The target is a bacterial ribosome-associated protein, possibly a single domain of it. The site spans strands, adjoining loops and part of a helix, where valines and an isoleucine lie among glutamates.

Target sequence: MDIKVKENTELKNLLKLANLVSSGGEAKYAILEGEVVLNGEVTNVIRKKLKNGDVVEFNGEILKVVTDGN

Starting nanobody: EVQLVESGGGVVQPGGSLRLSCAASGFTFSSHSMYWYRQAAGIERELIASIYIGDLTTYVKSVKGRFTISRDNSENTMYLQMNSLRAEDTGLYYCATHILSRPRRRVIFHWGQGTLVTVSS

In silico complex, binder last:
Amino acid sequence: MDIKVKENTELKNLLKLANLVSSGGEAKYAILEGEVVLNGEVTNVIRKKLKNGDVVEFNGEILKVVTDGN
Amino acid sequence: EVQLVESGGGVVQPGGSLRLSCAASGFTFSSHSMYWYRQAAGIERELIASIYIGDLTTYVKSVKGRFTISRDNSENTMYLQMNSLRAEDTGLYYCATHILSRPRRRVIFHWGQGTLVTVSS
């Protein structure tokens, strides 16, 4: 699933915007527990800034990050 | 037990081609993302290609257009077709997947032993 976000959107906010978690606290917990894969690597960086073309995997969902470049 | 076994590596001239295979067992192959990594001597292992659940594929810039990742779910096998090989493609090539641990809901990565690709001038 492509998800359109602003440049430098943080990983925790991506999960909320995609409706994969209901709160920032839930997003933070999932990331810290090692449930989130970014570009083939488990990440624990809650505020990881995302780039165009990044692929995030969580709970069986695949999110391809799309930014406008603006 | 998750097992990943790479094969198809060898010695090839620049400009040549190789097809790598990764035989997988111990998990539901079609429901997991699969990856190819490579490691040259003295360098960190790098992701080069991914095939995700739903068959989205991605490549790093250095291999895009030359390498093609694919899989055959009926054979539980992932492939990497490598064309237009260059000396800098020399290295140990690993396949990988990740599995969600049920007790703790942690993602655990599993790796094969690697297959050696040597591109000699």

Numbering runs sequentially along each chain, without an antibody scheme. Every structure here, and every gain, loss or tie, was computed rather than measured.

At the start, the binder's Ser33, Tyr35 and His98 hydrogen-bonded to target Glu57. CDR2 lay over target Val55 and Ile62, and CDR3 reached across target Glu35, Val37 and Val42.

## Round 1: His98

The first mutation put tyrosine in place of His98, a CDR3 residue that rested on target Val37 and hydrogen-bonded to Glu57. It greatly weakened predicted binding, leaving no reliable model of the complex. The larger ring may have fitted poorly in these particular surroundings.

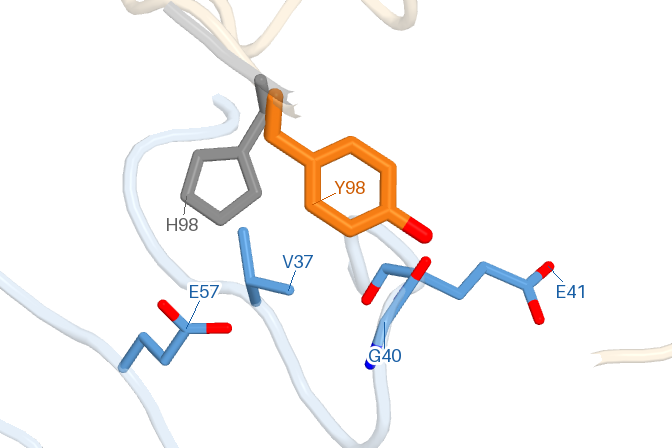
Tyrosine (orange) in place of His98 (gray), overlaid on the earlier pose, with target Val37, Gly40, Glu41 and Glu57 in blue. These views use one predicted model apiece and draw its polar contacts as dashes; only those that persist from model to model count as bonds in the text.

## Round 2: Ser33 and Thr58

Arginine in place of Ser33 in CDR1 came with isoleucine in place of Thr58 in CDR2. The serine had bonded to target Glu57, while the threonine only grazed Val55. Predicted association was strongly disfavored relative to the running best, with no convincing placement. Arginine may have crowded the glutamate, though either mutation could have been responsible.

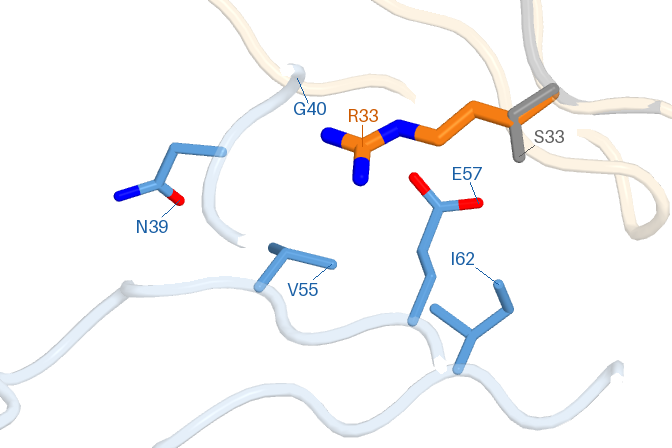
Arginine in place of Ser33, overlaid on the earlier pose near target Val55, Glu57 and Ile62.

## Round 3: His98

Lysine in place of His98 exchanged the ring touching target Val37 and Glu57 for a flexible, positive chain. The computed verdict was a large loss, without a dependable pose. Opposite charge apparently could not substitute for the ring's packing and hydrogen-bond geometry.

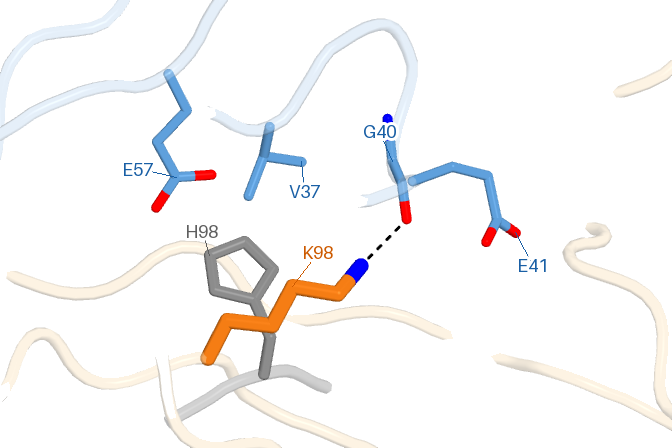
Lysine in place of His98, with target Val37 and Glu57.

## Round 4: Tyr52

Next came glutamine in place of Tyr52, whose ring reached from CDR2 across target Val55, Glu57 and Ile62. Predicted affinity worsened sharply, and no clear binding mode emerged. Glutamine probably offered too little nonpolar surface to cover these strands.

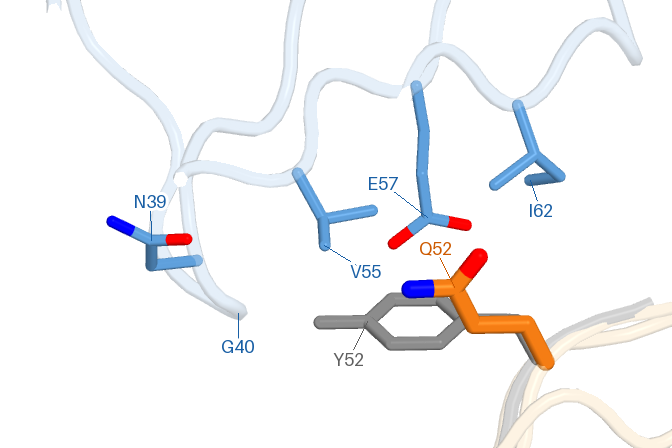
Glutamine in place of Tyr52, overlaid on the earlier pose near target Val55, Glu57 and Ile62.

## Round 5: Ile53

Proline in place of Ile53 altered a CDR2 residue that leaned on target Ile62. This pushed predicted binding upward, and the variant became the running best. Proline touched the same isoleucine, so the contacts did not explain the gain; it may have stiffened the loop in a suitable shape.

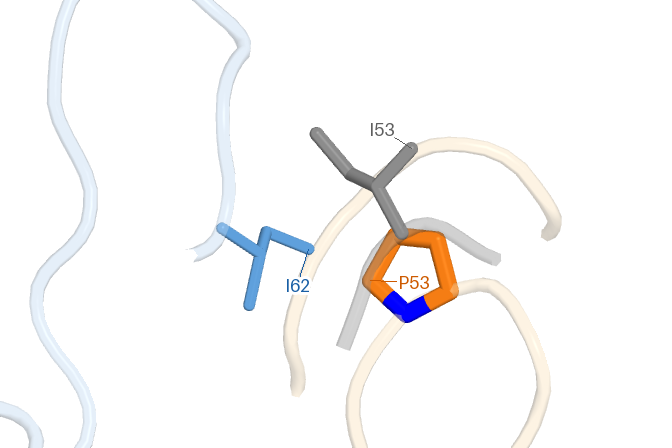
Proline in place of Ile53, beside target Ile62.

## Round 6: Val107

Threonine went in place of Val107, a CDR3 residue that nestled against target Glu35, Val37 and Val42 and shared a backbone hydrogen bond with Gly34. The mutation weakened modelled binding and was dropped. Threonine kept that bond and added another to Gly34, but lost the Glu35 contact. Burying a hydroxyl beside two valines probably cost more than the new bond returned.

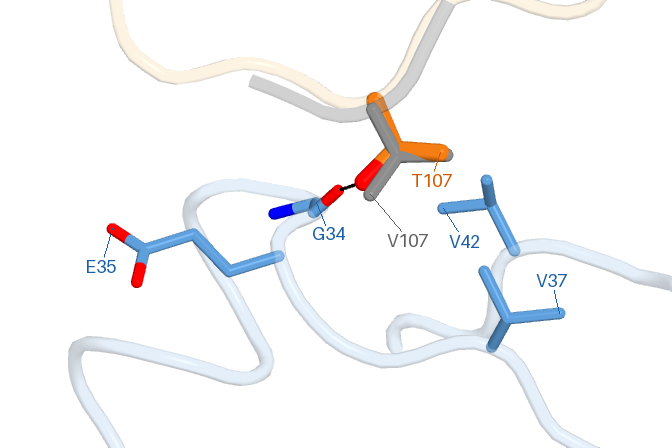
Threonine in place of Val107, with target Gly34, Glu35, Val37 and Val42.

## Round 7: Pro53 and His98

Threonine in place of Pro53, which touched target Ile62, accompanied tyrosine in place of His98, which met target Val37 and Glu57. Computed association fell far below the running best, and the binder's placement was uncertain. Tyrosine may again have lacked suitable surroundings, and removing proline may have added to the cost.

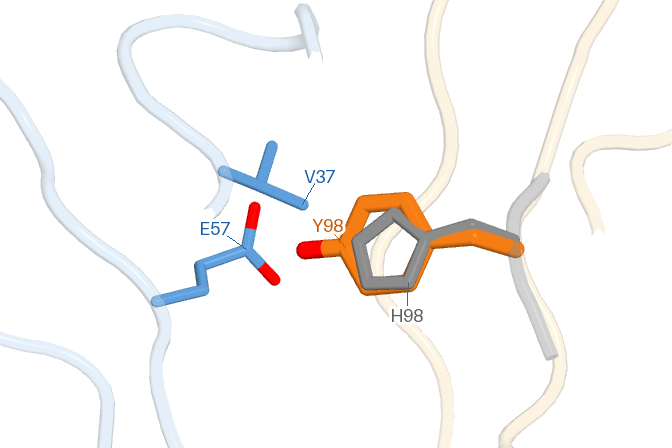
Tyrosine in place of His98, overlaid on the earlier pose near target Val37 and Glu57.

## Round 8: Ser33 and Pro53

Arginine in place of Ser33 and serine in place of Pro53 changed partners of target Glu57 and Ile62, respectively. The predicted verdict was a heavy loss, with no trustworthy complex. Crowding by arginine and a looser CDR2 were both plausible, but could not be separated.

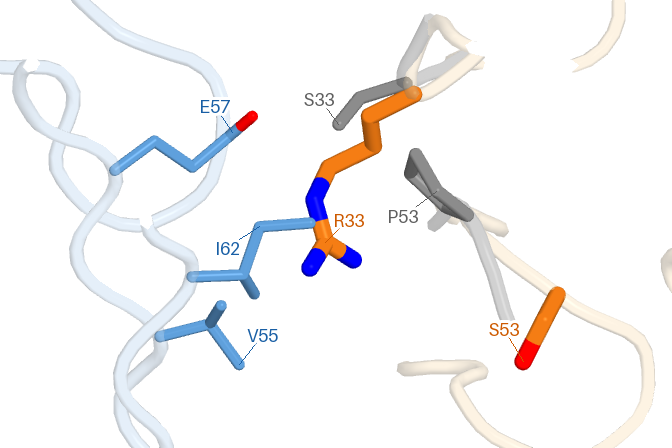
Arginine in place of Ser33 and serine in place of Pro53, overlaid on the earlier pose near target Glu57 and Ile62.

## Round 9: Thr58 and His98

Tyrosine went in place of both Thr58, which brushed target Val55, and His98, which contacted target Val37 and Glu57. Predicted affinity improved, and both mutations joined Pro53 in the running best.

Tyr58 now lay against target Asn39 and Val55, while Tyr98 kept histidine's contacts and also pressed against Glu57. Elsewhere, binder Arg104 gained a hydrogen bond to target Tyr29, and binder Arg105 lost its salt bridge to target Glu35. Since Tyr98 had fared badly twice, Tyr58, perhaps with Pro53, may have seated the binder so that it fitted. Neither tyrosine could be credited alone.

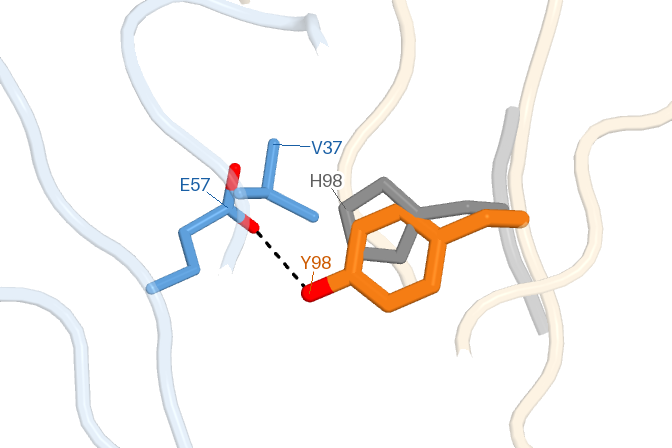
Tyrosine in place of His98, with target Val37 and Glu57.

## Round 10: Ser33 and Tyr98

Lysine in place of Ser33 and arginine in place of Tyr98 replaced two hydrogen-bond partners of target Glu57, the second also touching Val37. Together they drove predicted binding steeply downward, leaving no settled pose. This glutamate seemed to prefer well-placed neutral donors to long, charged chains.

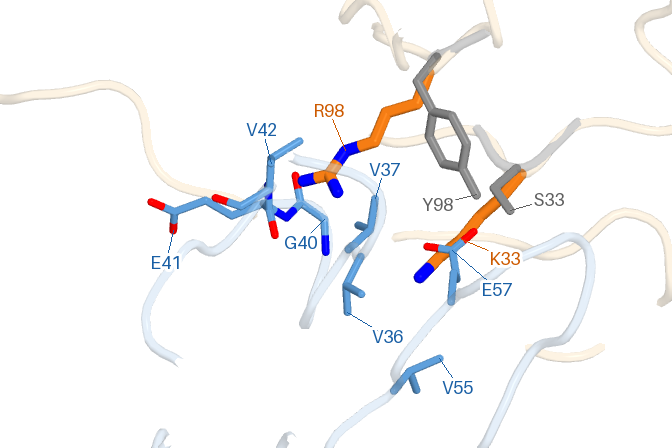
Lysine in place of Ser33 and arginine in place of Tyr98, overlaid on the earlier pose near target Val37 and Glu57.

## Round 11: Arg106

Glutamate in place of Arg106 reversed a CDR3 charge that had formed a salt bridge with target Glu33. It severely weakened computed binding, and no credible arrangement remained. Repulsion from target Glu33 and nearby Glu35 was the likely cause.

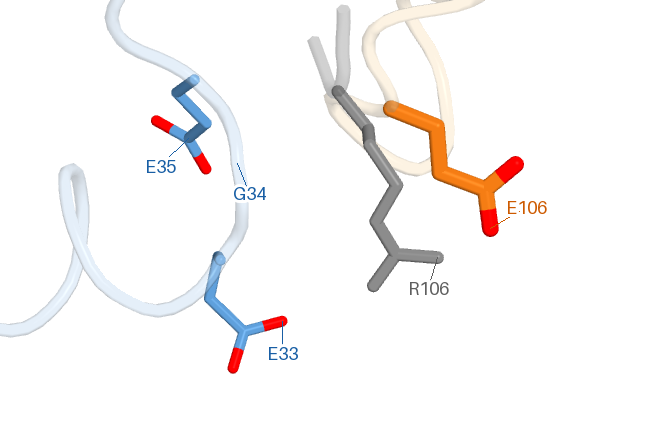
Glutamate in place of Arg106, overlaid on the earlier pose near target Glu33 and Glu35.

## Round 12: Val107 and Phe109

Glutamine in place of Val107 came with tyrosine in place of Phe109. The valine had contacted target Gly34, Glu35, Val37 and Val42, and the phenylalanine Gly40 and Val42. Modelled association was strongly disfavored against the running best.

Gln107 retained only Val37, and Tyr109 found no lasting contact. Binder Tyr98 left target Glu57 for Gly40 and Val42, and binder Arg104 lost its bond to target Tyr29. Added polarity at either position may have unseated CDR3 from the valine patch.

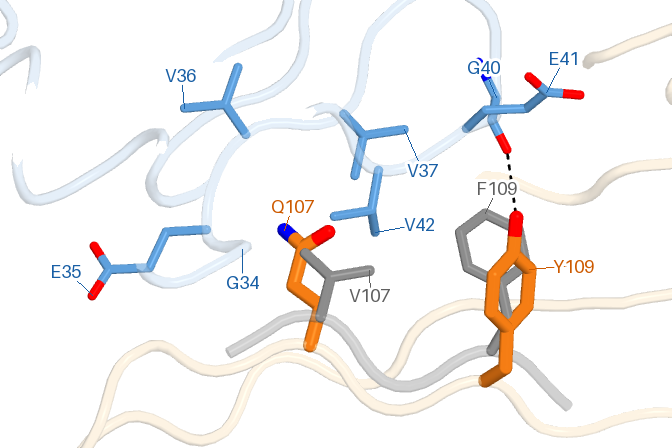
Glutamine in place of Val107 and tyrosine in place of Phe109, with target Val37, Gly40 and Val42.

## Round 13: Ser33

Tyrosine in place of Ser33 swapped the small side chain bonding to target Glu57 for a bulky one. The computed verdict was a large loss, with no reliable pose. Both residues carry a hydroxyl, so size and reach were the probable trouble.

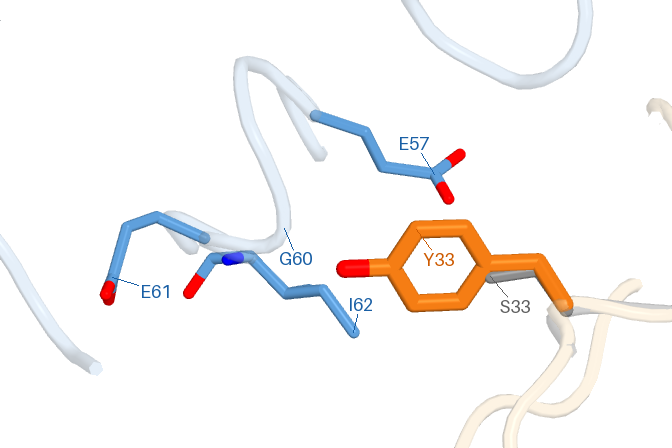
Tyrosine in place of Ser33, overlaid on the earlier pose near target Glu57, Gly60 and Ile62.

## Round 14: Tyr58

Arginine in place of Tyr58 removed the ring covering target Asn39 and Val55. Expected affinity worsened greatly, and the complex became ill defined. This uncharged patch presumably suited a flat ring, and tolerated threonine, better than a long cation.

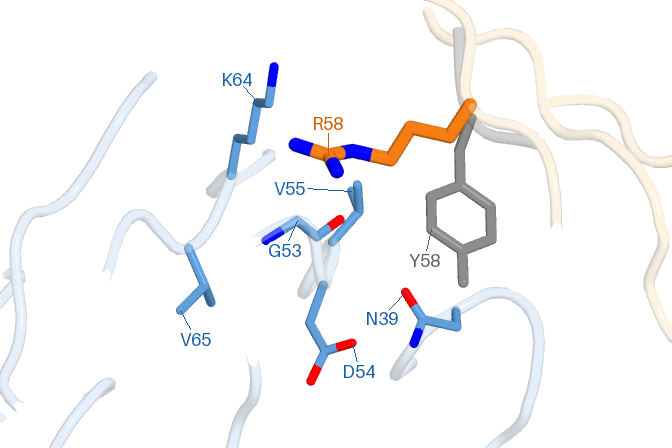
Arginine in place of Tyr58, overlaid on the earlier pose near target Asn39, Val55 and Lys64.

## Round 15: Tyr52 and Arg104

Tryptophan in place of Tyr52 was paired with leucine in place of Arg104. The tyrosine had covered target Val55, Glu57 and Ile62; the arginine had bonded to target Tyr29 and formed a salt bridge with Glu33. The pair sent predicted binding far downward, without a convincing placement. An oversized ring, lost polar contacts or both could have explained it.

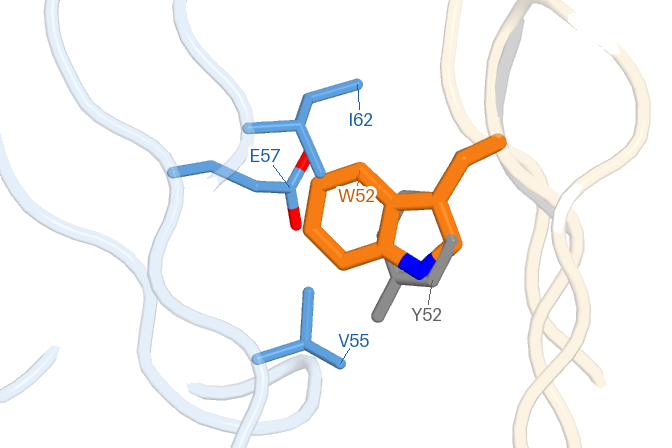
Tryptophan in place of Tyr52, overlaid on the earlier pose near target Val55, Glu57 and Ile62.

## Round 16: Val107

Proline went in place of Val107, which still bonded to the backbone of target Gly34 and sat against Glu35, Val37 and Val42. It strengthened predicted binding and was carried forward. Proline kept the packing but, lacking an amide hydrogen, gave up the backbone bond; binder Phe109 also lost touch with target Val42. A rigid, nonpolar residue may have repaid those losses by holding CDR3 in shape.

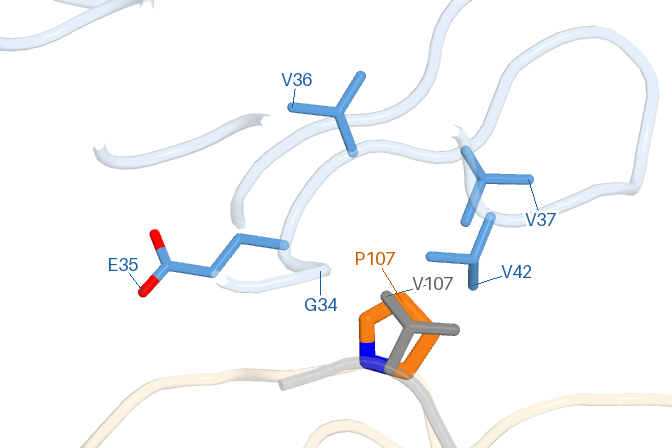
Proline in place of Val107, with target Gly34, Glu35, Val37 and Val42.

## Round 17: Arg106

Lysine went in place of Arg106, which held target Glu33 through a salt bridge and a hydrogen bond to its backbone. Predicted association was about on par with the running best, so arginine stayed. Lysine made both interactions and also rested against Glu33, suggesting that positive charge mattered more than exact shape.

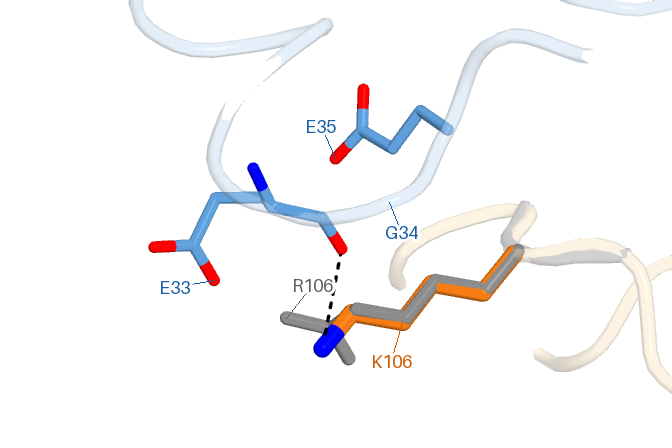
Lysine in place of Arg106, with target Glu33, Gly34 and Glu35.

## Round 18: Ser33

Tyrosine in place of Ser33, the partner of target Glu57, was tried again with Pro107 present. The verdict was a large predicted loss, with no dependable complex. The change in CDR3 had apparently made no room for a ring here.

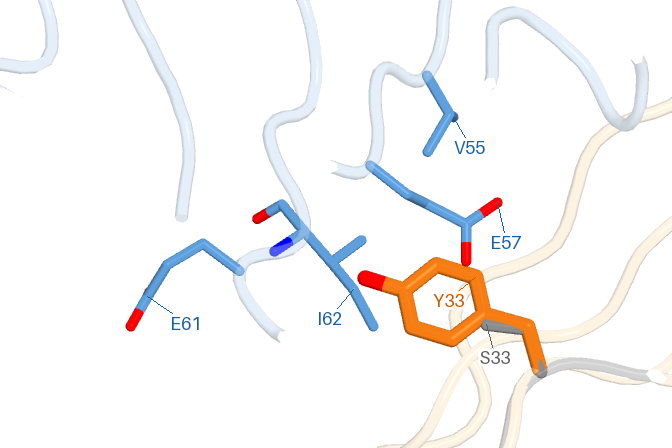
Tyrosine in place of Ser33, overlaid on the earlier pose near target Val55, Glu57 and Ile62.

## The final design and the target's preferences

The overall best came from round 16 and carried Pro53, Tyr58, Tyr98 and Pro107. It was predicted to bind far better than the start, with a confidently modelled interface.

Final nanobody: EVQLVESGGGVVQPGGSLRLSCAASGFTFSSHSMYWYRQAAGIERELIASIYPGDLTYYVKSVKGRFTISRDNSENTMYLQMNSLRAEDTGLYYCATYILSRPRRRPIFHWGQGTLVTVSS

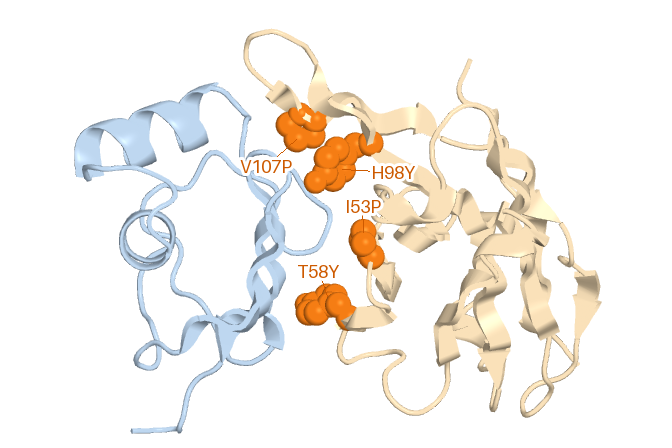
The final complex, with the target pale blue, the binder pale orange and the side chains that differ from the start as orange spheres.

The predictions favored a binder that surrounded target Glu57 with neutral hydrogen-bond donors: a small serine at 33, the unvaried Tyr35 and a ring at 98, where tyrosine succeeded only alongside Pro53 and Tyr58. In CDR2, they favored tyrosines at 52 and 58 and proline at 53, together covering target Asn39, Val55 and Ile62. In CDR3, they favored a compact nonpolar residue at 107, preferably proline, against target Val37 and Val42, and arginine or lysine at 106 facing target Glu33.

The predictions argued against bulk at binder position 33, losing the ring at 52, polar side chains at 107 and negative charge at 106. Despite the site's glutamates, they also disfavored every variant with a long, positive side chain at 33, 58 or 98.